Engineer: The target is the bacterial addiction module toxin RelE: MINRHCCITRNRRTRIFANRWFAKFAAKEKISDATLADAVHRAESGLIDADLGSGLIKQRLAREGGGKSGGYRTILIFRSGGRAIFVFAFAKSAKANLSAAELKVYRKAARIMLELGDGEIETEVEAGRLVEVKDDEQG

The starting minibinder is: LKAYLERKSRAALQSFQNFLDAVDELEEEEEEEARRRRRRRRRRRRRRRRSYAARMILIKMNQLMEIREQLQ

Co-folded model of the target and the binder:
Amino acid sequence: MINRHCCITRNRRTRIFANRWFAKFAAKEKISDATLADAVHRAESGLIDADLGSGLIKQRLAREGGGKSGGYRTILIFRSGGRAIFVFAFAKSAKANLSAAELKVYRKAARIMLELGDGEIETEVEAGRLVEVKDDEQG
Amino acid sequence: LKAYLERKSRAALQSFQNFLDAVDELEEEEEEEARRRRRRRRRRRRRRRRSYAARMILIKMNQLMEIREQLQ
Repeated sequence: MINRHCCITRNRRTRIFANRWFAKFAAKEKISDATLADAVHRAESGLIDADLGSGLIKQRLAREGGGKSGGYRTILIFRSGGRAIFVFAFAKSAKANLSAAELKVYRKAARIMLELGDGEIETEVEAGRLVEVKDDEQG
Repeated sequence: LKAYLERKSRAALQSFQNFLDAVDELEEEEEEEARRRRRRRRRRRRRRRRSYAARMILIKMNQLMEIREQLQ
């Protein structure tokens, strides 16, 4: 009896992933899973830095000690209650504007990735092309 | 060197766009066939194609970001 409400509530949790490039970037820049999960949790609360359409969003990473993570903007594929996939990062000093051609391509890719089943996602995690981000915070 | 990297980036983006357009065309064909014929074998074929699409999207996005990193 004690876990029934937890099971229902937790079915809404967004699963978080990163592509291979982003996972390597985050490790190199020492960006924690908690920092990435925070960006997704803010998006789940409706706090989205920029909505690029088709589930593609831009999010700023929260500051950590050392300041580096606070200098990055990220682009991720996002659907609340579904999945989030980190795919790009930009340094704060760099222009973060995507060209119209880039945005068209990334929007279409985002739509496809959000419509995949869990089985296709798990296959890519097993192959190492996606890395699941640990989200230890409870709703 | 910069001009070379910019051409490489543009070519990779065009290749990615062409691939995504091909994925859309195949999905439209599969949906049309499913409506007309209601064949169970088309579910397995569609699942295999979706799995291939996921793999290629992730590879091509990674490639694009590697090129952008070189341009910075």

Analyst: All structures and outcomes here come from prediction, not measurement.

Engineer: The binder's Ile57, in helix 2, rests against the target's Ala109, Ile112 and Met113. After I57K, how well is it predicted to bind?

Analyst: Probably far less well than before. No reliable pose emerges, likely because a charged lysine is costly to bury in that nonpolar patch. The starting design remains the reference.

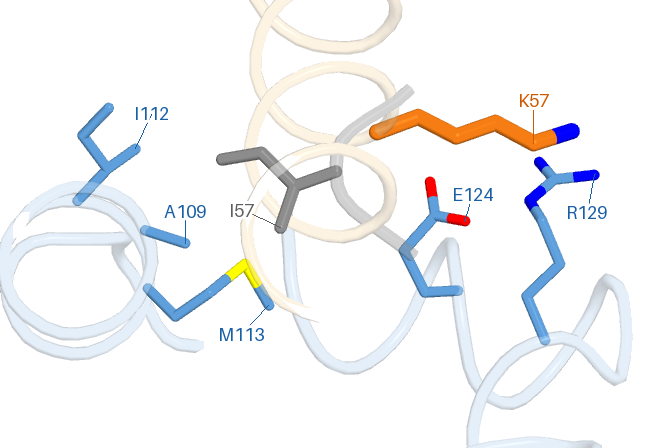
I57K overlaid on the reference pose near target Ala109, Ile112 and Met113, with the old side chain gray, the new one orange and target residues blue. Only one of the repeated predictions is pictured each time, with dashes for its possible hydrogen bonds; the discussion ignores those that don't recur across predictions.

Engineer: Binder Met65 touches target Trp21 and Phe88. Would M65F be an upgrade?

Analyst: No, the prediction is more of a wash. Phenylalanine keeps both partners and adds target Val87 and Tyr106, so either large hydrophobic side chain seems to serve. Met65 stays.

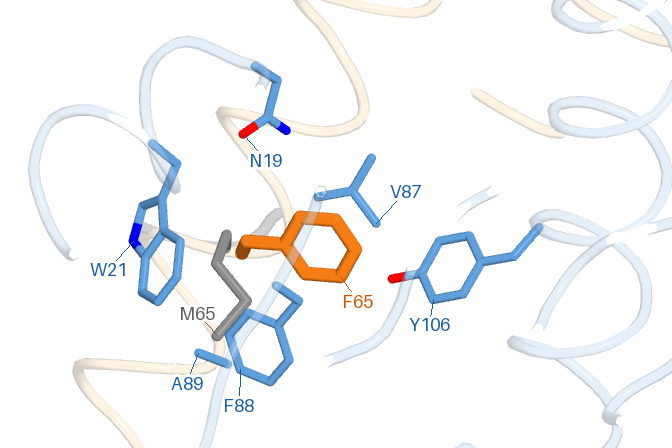
M65F among target Trp21, Val87, Phe88 and Tyr106.

Engineer: Binder Arg55 lies against target Arg129, positive beside positive. Is R55L favourable or unfavourable?

Analyst: Neither; it looks neutral in the model. Leucine still touches Arg129 without the repulsion, but binder Ile59 loses its contact there, perhaps cancelling any benefit. The edit is not kept.

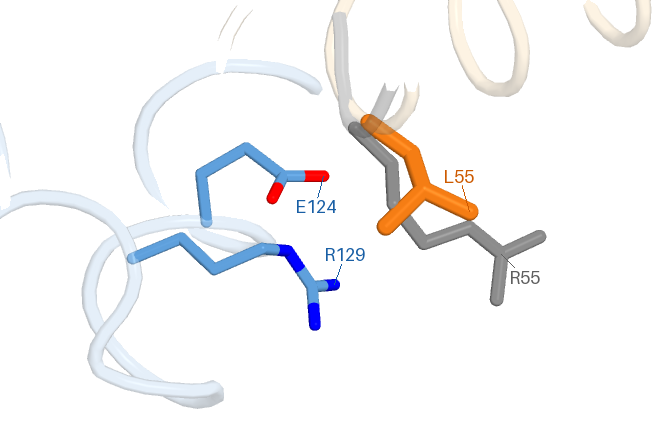
R55L beside target Glu124 and Arg129.

Engineer: Binder Met61 contacts target Val87. How does M61F compare with the reference in predicted affinity?

Analyst: It outperforms the reference and replaces it. The ring reaches target Tyr106 and Ala109 as well as Val87, and binder Phe16 now meets Ala109 too. A broad, rigid aromatic probably fills this hydrophobic space better.

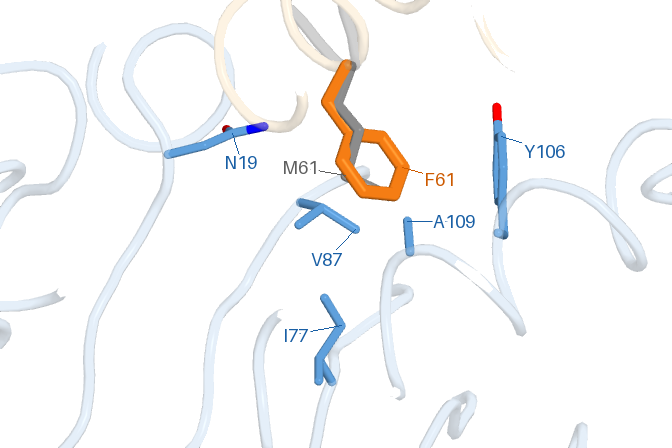
M61F with target Val87, Tyr106 and Ala109.

Engineer: Binder Glu27 has no steady partner, while Leu58 nestles among target Met113, Glu124, Arg129 and Leu130. What is the consequence of E27R+L58G?

Analyst: Greatly reduced predicted binding, with no dependable pose. Glycine removes the leucine's packing and may loosen helix 2, though the two edits cannot be separated. Both are dropped.

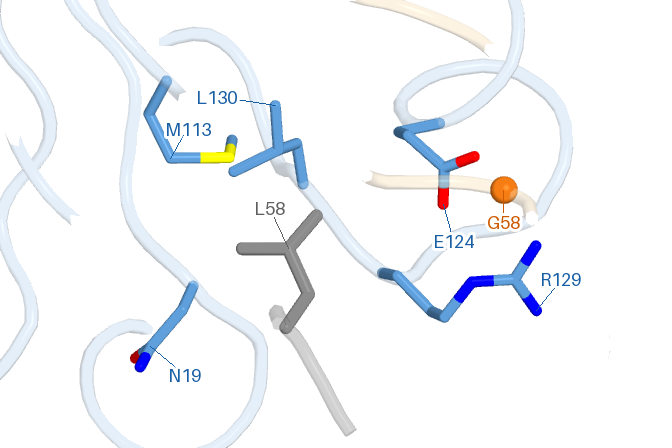
L58G overlaid on the reference pose near target Met113, Glu124, Arg129 and Leu130.

Engineer: In helix 1, binder Asp24 leans on target Lys108 and forms salt bridges with it and Arg111. How does the design fare after D24E?

Analyst: It is predicted to bind better, and becomes the reference. Glutamate retains only the Lys108 salt bridge, so the contacts do not explain the gain. Its greater preference for helices might contribute.

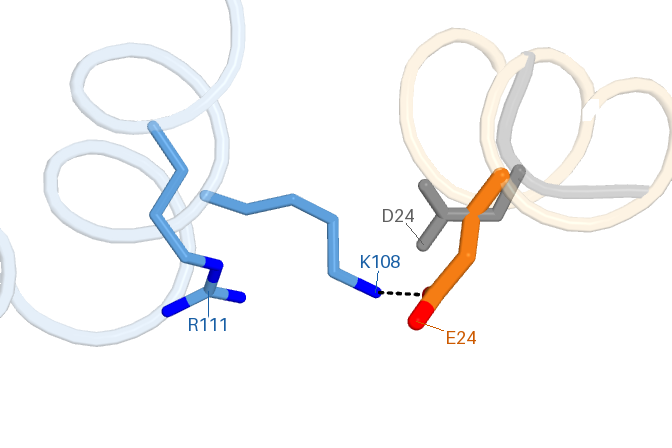
D24E facing target Lys108 and Arg111.

Engineer: Suppose R55M replaces the binder arginine next to target Arg129. Is that an upgrade?

Analyst: No, a large predicted downgrade, and it is discarded. The binder cannot be placed with confidence. Since leucine is tolerated here, losing the charge is not a sufficient explanation, and the cause is unclear.

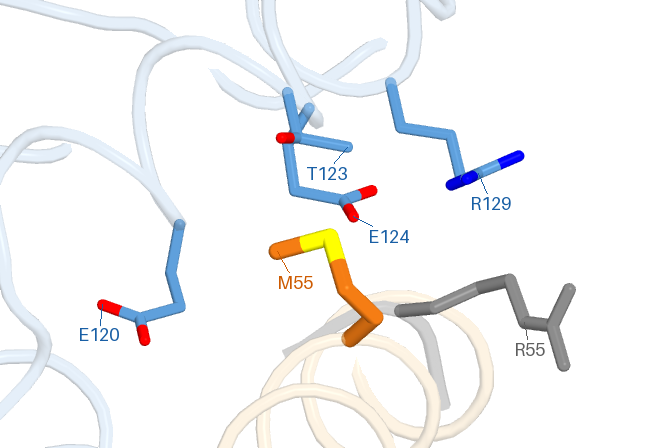
R55M overlaid on the reference pose near target Glu124 and Arg129.

Engineer: Binder Met65 now touches target Trp21, Phe88 and Tyr106. Binder Glu69 lies against Trp21, hydrogen-bonds to it and pairs with target Lys28. Is M65A+E69K favourable?

Analyst: Strongly unfavourable in the prediction, so neither is kept. Ala65 no longer reaches Tyr106, and Lys69 touches Trp21 without the hydrogen bond or salt bridge, although binder Phe61 gains target Ile77. Thinner packing and a positive charge near Lys28 could both hurt.

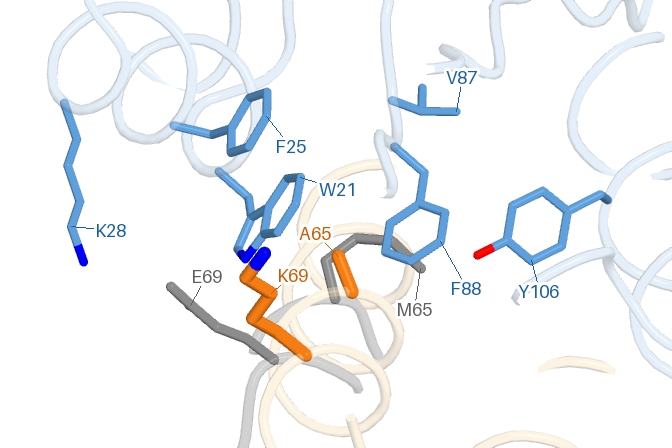
M65A+E69K near target Trp21, Lys28, Phe88 and Tyr106.

Engineer: How does M65G alone, at that same aromatic cluster, compare with the reference?

Analyst: It falls short in predicted affinity, so Met65 stays. Glycine makes only a backbone hydrogen bond to target Trp21. Binder Ile57, Phe61 and Glu66 pick up target Ala109, Ile77 and Trp21 respectively, apparently too little to replace the side chain. This milder loss hints that E69K contributes to the previous one.

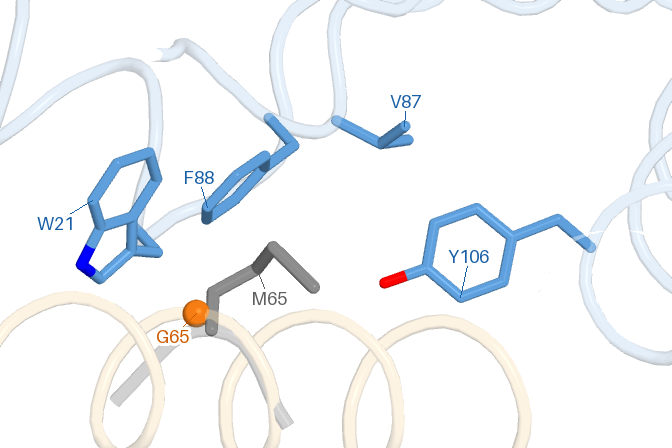
M65G beside target Trp21, Phe88 and Tyr106.

Engineer: Binder Leu20 sits on target Val105, Lys108 and Ala109, and binder Asp21 pairs with Lys108. Summarise the effect of L20K+D21E.

Analyst: Sharply reduced binding is expected, and the reference stands. Lys20 holds only Val105, and Glu21 has no steady partner. Helix 1 seems to shift: its Leu13 leaves target Ala101, Glu102 and Val105, while its Phe16 and Phe19 find new contacts. Lysine may be repelled by Lys108, but neither edit is isolated.

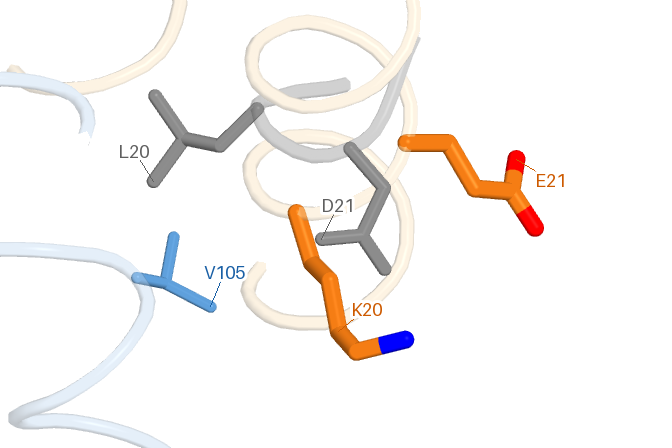
L20K+D21E near target Val105, with the earlier binder overlaid on the new pose.

Engineer: L20M+S51Y changes that same leucine along with binder Ser51, which only grazes target Glu120 and Glu124. How well is this predicted to bind?

Analyst: Probably much less well, so both are dropped. Met20 trades target Val105 for Ile112, Tyr51 meets target Gly119, Glu120 and Thr123, and binder Met65 loses target Tyr106. Despite some gains elsewhere, either edit might disturb how the helices sit.

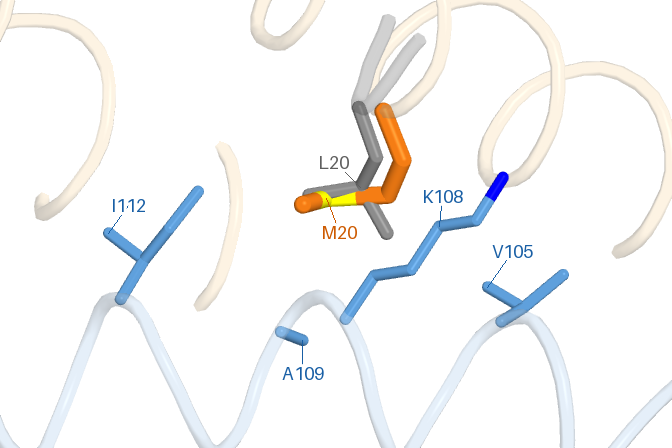
L20M among target Val105, Lys108, Ala109 and Ile112.

Engineer: Binder Arg68 touches target Phe88 and forms a salt bridge with target Glu102. Would R68V be an upgrade?

Analyst: No, a steep computed downgrade with no trustworthy pose. A short, uncharged valine cannot make that bridge and suits helices less well, which may explain it. Arg68 stays.

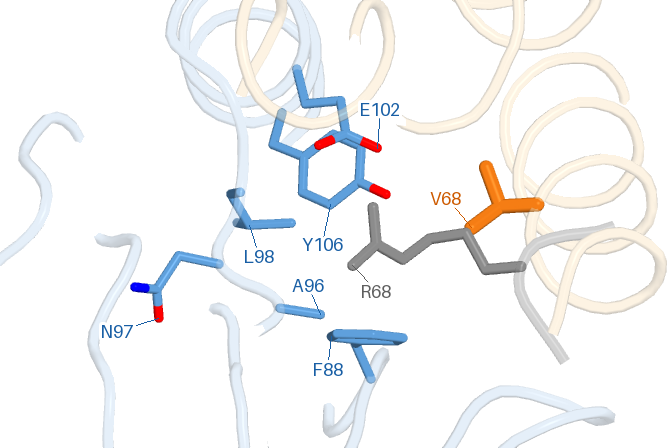
R68V overlaid on the reference pose near target Phe88, Asn97 and Glu102.

Engineer: Binder Phe16 contacts target Val105 and Ala109, and binder Phe61 contacts Val87, Tyr106 and Ala109. Is F16I+F61L favourable or unfavourable?

Analyst: Very unfavourable for modelled binding, so both rings stay. Ile16 keeps only Val105, and Leu61 only Tyr106. The smaller side chains probably leave the space around Ala109 underfilled, though each edit's share is unknown.

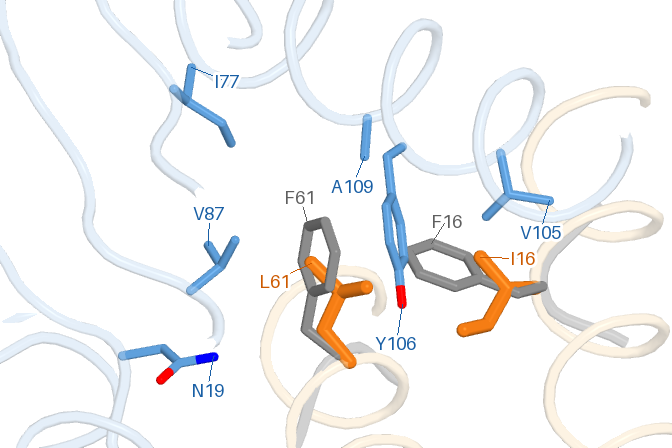
F16I+F61L around target Val87, Val105, Tyr106 and Ala109.

Engineer: Binder Ser9 makes no lasting contact, and Arg55 still adjoins target Arg129. How does S9Y+R55K compare with the reference?

Analyst: It comes out ahead in predicted affinity, and both edits carry forward. Tyr9 rests on target Glu102 and hydrogen-bonds to it and Tyr106, while Lys55 behaves much like the arginine. Binder Glu24 also gains packing against target Lys108 and a bridge to Arg111. Tyrosine's reach and hydroxyl offer a plausible reason, but the pairing leaves the credit open.

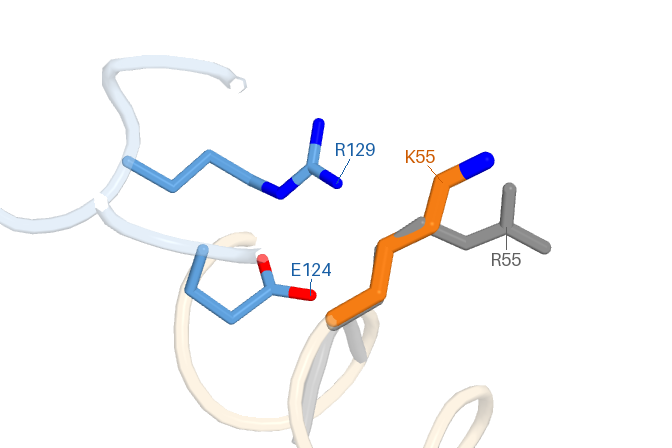
R55K beside target Glu124 and Arg129.

Engineer: Binder Glu27 now pairs with target Arg111, near the like-charged Glu115. Binder Asn62 touches target Trp21 and hydrogen-bonds to its backbone. What does E27K+N62D do?

Analyst: It reduces predicted binding and is not kept. Lys27 pairs with Glu115, but binder Glu24 loses its bridges to target Lys108 and Arg111. Asp62 keeps the backbone bond and leans on target Arg20 instead. The disrupted charge network may be responsible, though N62D could also matter.

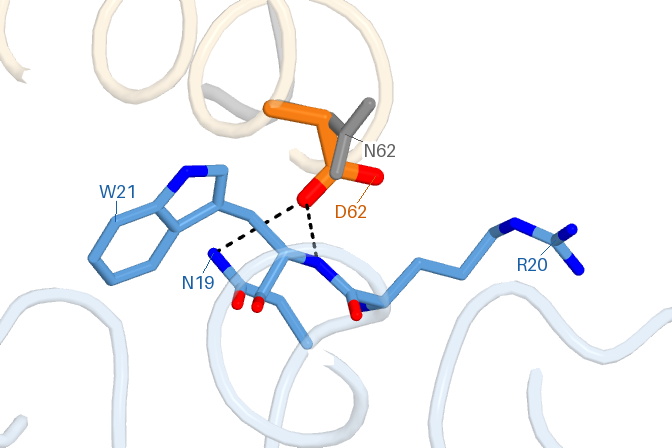
N62D near target Asn19, Arg20 and Trp21.

Engineer: Binder Glu25, in helix 1, has no stable contact with the target. After E25R, how well is the design expected to bind?

Analyst: Probably about as well as before, so the reference holds. Arg25 finds no partner either, which likely explains the tolerance, even though binder Glu24 loses its packing on target Lys108 and its Arg111 bridge.

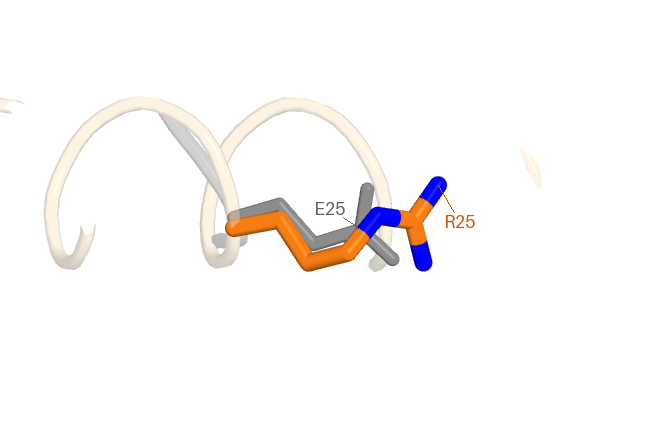
E25R, with no target residue near enough to draw.

Engineer: Which design is best overall?

Analyst: The one carrying S9Y+D24E+R55K+M61F, predicted to bind far better than the start, with a confidently modelled interface: LKAYLERKYRAALQSFQNFLDAVEELEEEEEEEARRRRRRRRRRRRRRRRSYAAKMILIKFNQLMEIREQLQ

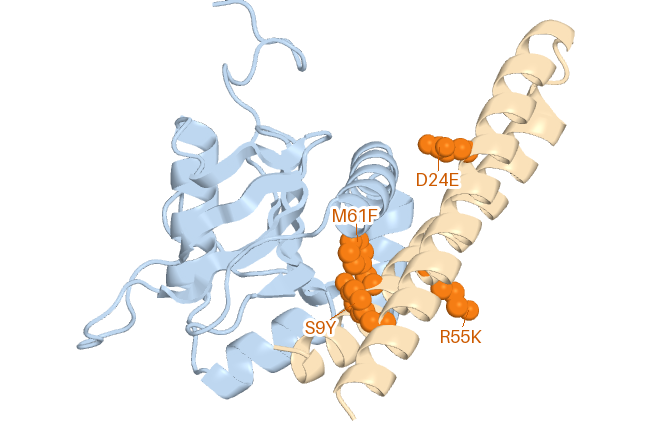
The final complex, with the target pale blue, the binder pale orange and side chains that differ from the start as orange spheres.

Engineer: What does this target want from a binder?

Analyst: The predictions favour a hydrophobic centre: binder Ile57 against target Ile112 and Met113, an aromatic at 61 against Val87, Tyr106 and Ala109, and methionine or phenylalanine at 65 beside Trp21 and Phe88. Binder Phe16, Leu20 and Leu58 also appear important, though only from paired edits.

Around that centre, they favour glutamate at 24 facing target Lys108 and Arg111, and arginine at 68 facing Glu102. Paired edits suggest tyrosine at 9 for target Glu102 and Tyr106, and glutamates at 27 and 69 for Arg111 and Lys28.

They disfavour putting charge into the centre, shrinking its side chains, and removing or reversing those surrounding charges. Binder position 25 tolerates a charge reversal, while 55 calls for caution, since similar nonpolar residues fare very differently there.